# Nanobody variants against a bacterial ABM domain-containing protein

Target sequence: MSGISKTVVSLQPGKMEEVTKFIDTQAHLVTELEGIIGFAVAVTGTDEVTIIGVYENTKSAEAASATVQKVFSEMAPLMAAPPDRGVYSGVWFGK

Starting nanobody, numbered sequentially like the target: EVQLVESGGGLVQPGGSLRLSCAASGFTVNDYFVGWFRQAPGQEREFVALIYPGDGSTDYEDSAKGRFTISRDNAKNTVYLQMNSLKPEDTGVYFCAAWNLKPGSPRSKTYWGQGTQVTVSS

Folding the sequences together gives this model.
Amino acid sequence: MSGISKTVVSLQPGKMEEVTKFIDTQAHLVTELEGIIGFAVAVTGTDEVTIIGVYENTKSAEAASATVQKVFSEMAPLMAAPPDRGVYSGVWFGK
Amino acid sequence: EVQLVESGGGLVQPGGSLRLSCAASGFTVNDYFVGWFRQAPGQEREFVALIYPGDGSTDYEDSAKGRFTISRDNAKNTVYLQMNSLKPEDTGVYFCAAWNLKPGSPRSKTYWGQGTQVTVSS
């Protein structure tokens, strides 16, 4: 079973463009996080993004927490609330 | 039981100072991000200041830089927000929140206090 992280980030009003630019600077994480397969960012509301991370297993997804904490801490001034993150067992299907 | 209790709010004139306290029980504040958020009536909640677990690095929203200082006293398990040079636009209910993305934990949990009112007016 793969490890799947789901992180919901509530944004301050008018910060979507700044957040998306910041997230673009984090694309390198797909080559640096142990066991990562990929991640996606979805705009899930007017002032909300949801980040899905896919890892080889839940252990890798949980081990990524230190790096993920640092990344989200850099976004803290753009947030309306602390990030809401969970790690789940699951499956994913790539090409 | 996890609790966060804010105190130190009040009425102050523009240019005045207040020190807010966020006393924690049920967890160790040094292990958590602890932040202050404020909400004015009819407005969305906004970030004010944050202190990191461990090394105590801090971040501030732009208008707070140079006026507010967040700090942590591990012996008292309490986080403070020293607010100087207060302006009417700083008026609102100030909430502290604590959260952590601990390794090995399947879910984060955010704890919120009840809020303390800060009113800046002449």

All structures and effects here come from comparing computed models, not from measurements.

## Variant 1

Q: The starting nanobody, our first template, has no reliable placement on the target, so its F33 in CDR1 has no defined contacts. What does F33->V do?

A: Predicted binding stays about the same, and the template is kept. V33 is modelled against target Q69, but this brings no clear benefit.

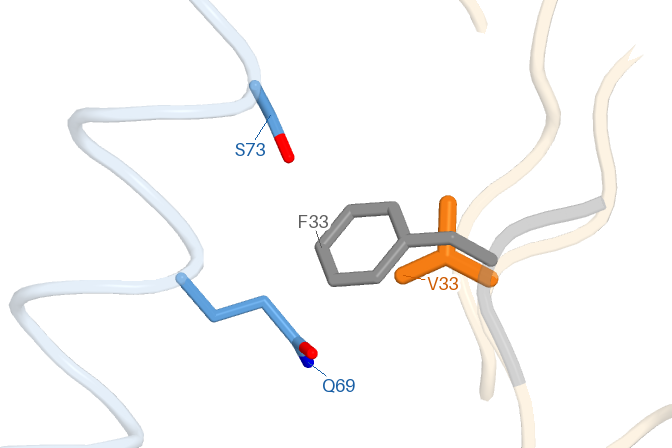
F33->V beside target Q69 and S73, with the old side chain gray, the new one orange and target residues blue. Only one of the repeated predictions is pictured each time, with dashes for its possible hydrogen bonds; only those that persist from model to model count as bonds in the text.

## Variant 2

Q: Binder A97, in CDR3, likewise has no defined contacts. What follows from A97->Y?

A: The modelled interface improves greatly, and this variant becomes the template. Y97 rests on target P82. Aromatic rings pair well with proline, so this contact may help settle the nanobody in place.

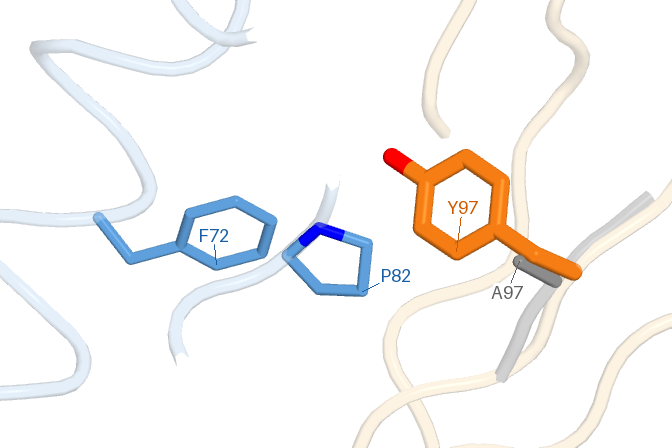
A97->Y with target F72 and P82.

## Variant 3

Q: Binder Y52, in CDR2, lies against S73 in a target helix and hydrogen-bonds to its backbone. How does Y52->R fare?

A: It is a better predicted binder and is carried forward. R52 keeps both interactions and adds a hydrogen bond to the S73 side chain. Arginine's reach and multiple donors probably let it engage both oxygens.

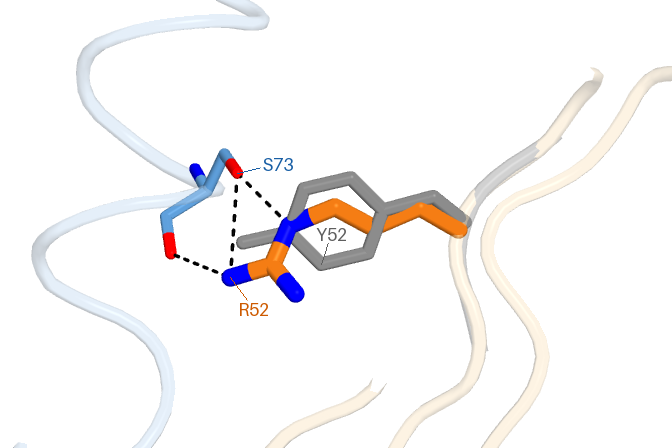
Y52->R with target S73.

## Variant 4

Q: Binder W99, in CDR3, touches target Q69, F72, P82 and P83 and hydrogen-bonds to the P83 backbone. What happens with W99->I?

A: Predicted affinity falls sharply, so W99 stays. The nanobody no longer has a dependable placement. Isoleucine presumably cannot span the gap from helix to loop as the broad indole does, and its side chain offers no hydrogen bond.

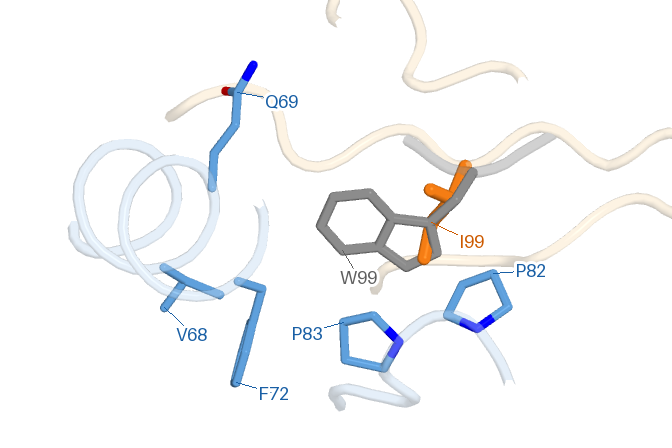
W99->I among target V68, Q69, F72, P82 and P83.

## Variant 5

Q: Binder N30, in CDR1, makes no consistent contact with the target. What is the effect of N30->S?

A: The modelled interface is essentially unchanged, and the template stands. S30 finds no lasting partner either, which probably explains the tolerance.

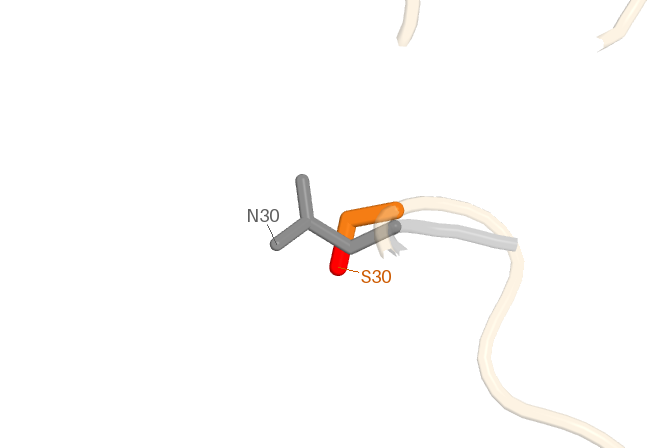
N30->S, with no target residue near enough to draw.

## Variant 6

Q: Binder Y97 rests on target P82. How does Y97->L compare?

A: This is a far poorer predicted binder, so Y97 remains. L97 still touches P82, but binder framework residue F37 loses target M79. The shape of residue 97 may therefore influence how the neighboring framework sits.

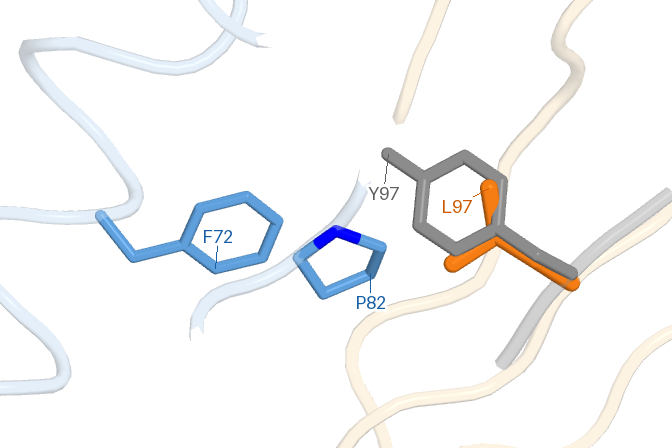
Y97->L with target F72 and P82.

## Variant 7

Q: Binder P106, in CDR3, touches target E62 and shares a backbone-to-backbone hydrogen bond with target V87. What does P106->G do?

A: Predicted affinity holds level, and P106 is kept. The G106 backbone bonds to target R85 instead. Binder L50 gains target A76, and binder L101 gains target Q69 and R85. Meanwhile, binder F33, F37 and W112 lose target F72, M79 and A81, respectively. These shifts seem to cancel.

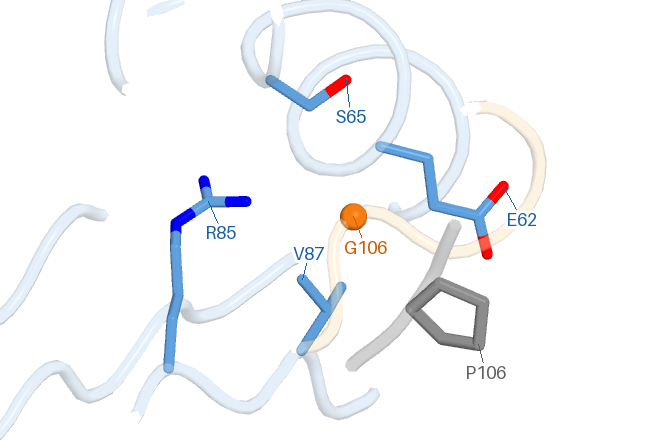
P106->G with target E62, S65, R85 and V87.

## Variant 8

Q: In CDR3, binder N100 only grazes target Q69, while binder L101 touches target S65 and V68 and bonds to Q69 through its backbone. What comes of N100->Y + L101->M?

A: Predicted affinity rises, and both substitutions enter the template. Y100 lies against Q69. M101 keeps the backbone bond and contacts target S65, Q69, F72, P83 and R85. Binder W99 trades target F72 and its P83 hydrogen bond for contact with S73, while binder P103 and S108 gain target A66 and R85, respectively. Broader packing probably helps, though this comparison cannot divide the credit between the substitutions.

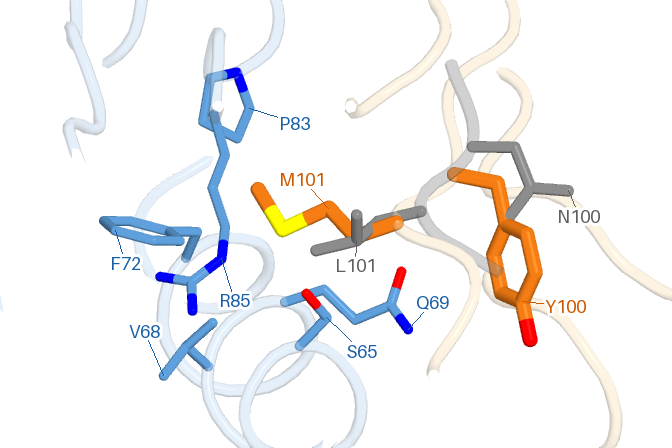
N100->Y + L101->M among target S65, V68, Q69, F72, P83 and R85.

## Variant 9

Q: Binder Y100 lies against target Q69. What is the result of Y100->L?

A: The modelled interface deteriorates severely, and Y100 is retained. L100 hardly reaches Q69. Binder M101 loses target F72 and P83, and binder W99 loses target S73, although it regains its P83 bond. The tyrosine ring may both cover Q69 and position its CDR3 neighbors.

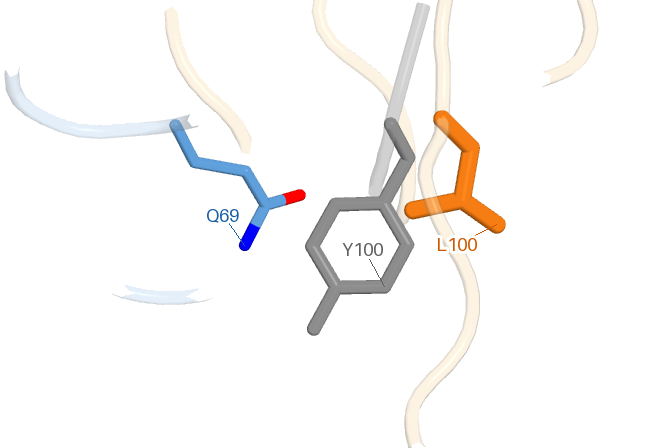
Y100->L with target Q69.

## Variant 10

Q: Binder M101 contacts target S65, Q69, F72, P83 and R85, and its backbone bonds to Q69. How does M101->H fare?

A: It is a poorer predicted binder, so M101 stays. H101 keeps the backbone bond but lies along target strand residues R85, G86 and V87. Binder P103 and P106 lose target A66 and E62, and a new salt bridge from binder R107 to target D84 does not compensate. Polar histidine probably suits the nonpolar F72 and P83 patch less well.

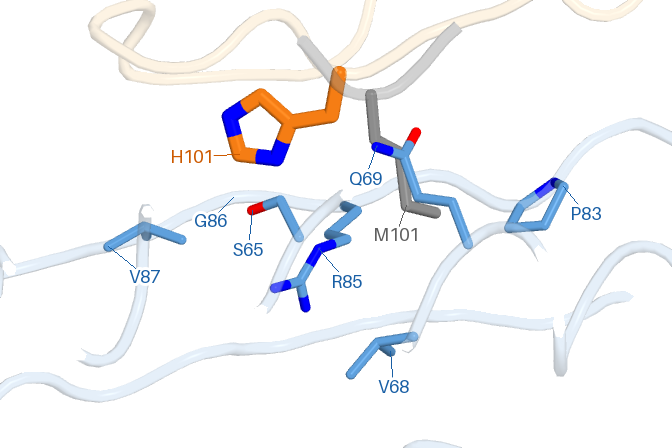
M101->H with target S65, V68, Q69, P83, R85, G86 and V87.

## Variant 11

Q: Binder Y100 covers target Q69, and binder S105, in CDR3, just brushes target E62. What happens with Y100->N + S105->V?

A: Predicted affinity falls steeply, and neither substitution is kept. N100 hydrogen-bonds to Q69, but binder M101 loses both its packing and its backbone bond there. V105 remains at the fringe of E62. Loss of the ring is the likelier cause, given variant 9, but valine's effect is not isolated.

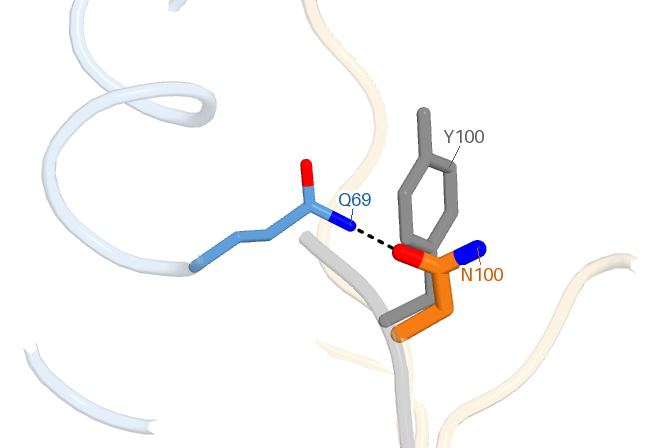
Y100->N with target Q69.

## Variant 12

Q: Binder M101 reaches from the target helix across to P83 and R85, while binder G104, in CDR3, skims target E62 and A63. What does M101->F + G104->S do?

A: The variant is a comparable predicted binder, leaving the template in place. F101 keeps methionine's contacts and adds target V68, while S104 scarcely meets E62. Binder P103 and P106 lose target A66 and E62. Another large hydrophobic residue thus seems acceptable at 101, at least alongside S104.

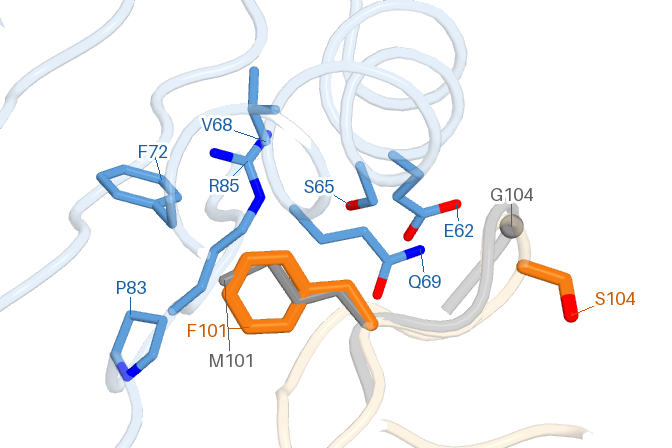
M101->F + G104->S with target E62, S65, V68, Q69, F72, P83 and R85.

## Variant 13

Q: Binder S105 makes only glancing contact with target E62. What follows from S105->Y?

A: Predicted affinity is about the same, and S105 stays. Y105 engages E62 no more closely, so its extra bulk apparently goes unused.

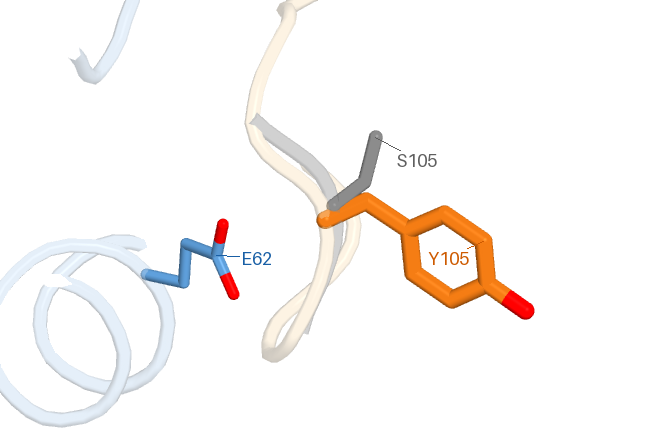
S105->Y with target E62.

## Variant 14

Q: In the current template, binder F33 sits against target Q69 and S73. How does F33->Q compare?

A: The modelled interface deteriorates greatly, so F33 is kept. Q33 touches and hydrogen-bonds to S73 but gives up Q69. Binder W99 loses S73, and binder M101 loses target F72 and P83. Nonpolar packing here probably supports CDR3. The neutral result for valine in variant 1 came from a template with no settled interface to disrupt.

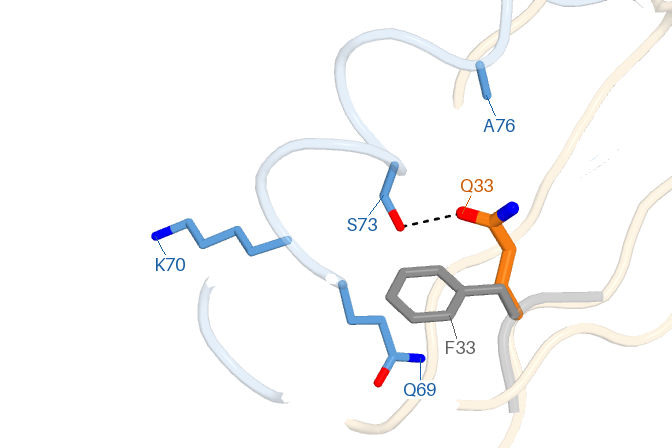
F33->Q with target Q69, K70, S73 and A76.

## Variant 15

Q: Binder Y97 touches target P82, and binder P106 touches target E62 while pairing with the V87 backbone. What comes of Y97->W + P106->E?

A: The result is a much poorer predicted binder, and the template stands. W97 contacts target F72 as well as P82, while binder M101 loses target F72 and P83. E106 keeps proline's contacts but places a negative charge near E62. Crowding by tryptophan, charge repulsion or both could be responsible.

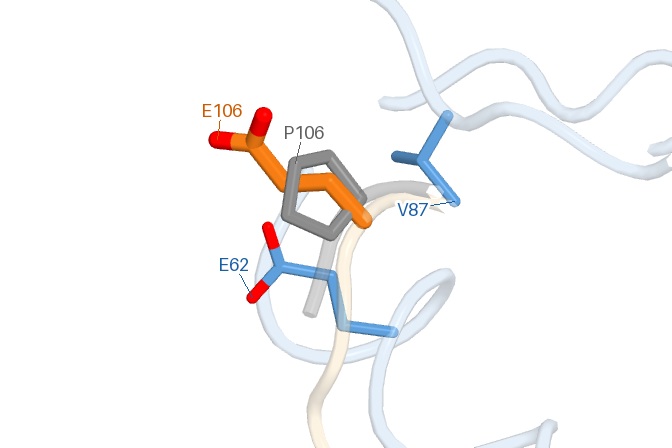
P106->E with target E62 and V87.

## Variant 16

Q: Binder Y97 sits on target P82. What is the effect of Y97->A?

A: Predicted affinity falls, so Y97 stays. A97 hardly reaches P82, which binder F37 now contacts. Binder R52 loses its packing on target S73, and binder W99 loses target Q69 and S73, suggesting that tyrosine steadies the wider interface. The contacts do not explain why leucine cost more in an earlier template.

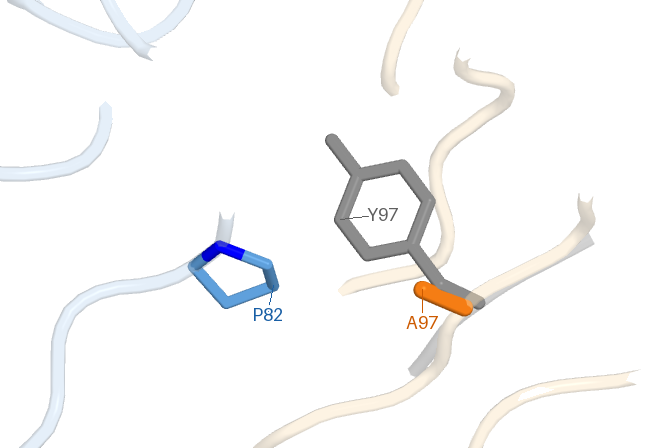
Y97->A with target P82.

## The final template

The best design is variant 8, carrying Y52->R + A97->Y + N100->Y + L101->M. It is a far better predicted binder than the start, with a confidently modelled interface.

Final sequence: EVQLVESGGGLVQPGGSLRLSCAASGFTVNDYFVGWFRQAPGQEREFVALIRPGDGSTDYEDSAKGRFTISRDNAKNTVYLQMNSLKPEDTGVYFCYAWYMKPGSPRSKTYWGQGTQVTVSS

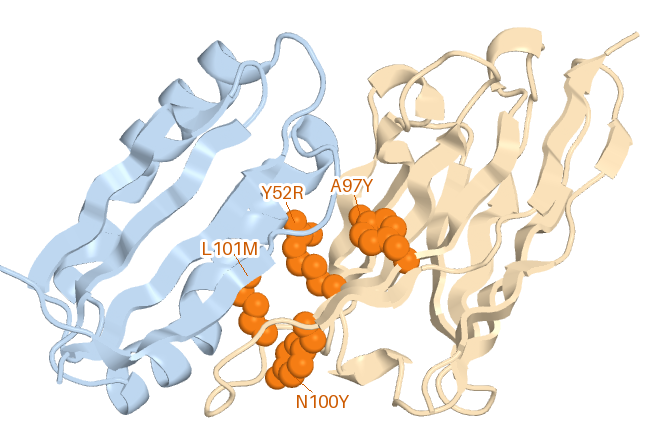
The whole final complex, with the target pale blue, the binder pale orange and side chains that differ from the start as orange spheres.

## What this target wants from a binder

The predictions favor large, mostly nonpolar CDR3 side chains between the target helix (Q69, F72, S73) and the loop prolines P82 and P83. On the binder, that means tyrosine at 97, tryptophan at 99, tyrosine at 100, and methionine or perhaps phenylalanine at 101. Along the helix, they favor phenylalanine at binder position 33 and arginine at 52, which hydrogen-bonds to target S73.

Around this core, binder residues 106 to 108 hydrogen-bond to the target strand backbone at R85 and V87. Binder framework residues F37, F47 and W112, which are not varied, cover target A76, P77 and M79 to P82. Single substitutions at binder positions 30 and 105 make little predicted difference.

The models disfavor smaller aliphatic residues at binder positions 97, 99 and 100, and the polar replacements tried at 33 and 101. A negative charge near target E62 is also suspect, though untested alone. Overall, they favor an added hydrogen bond when the surrounding packing survives.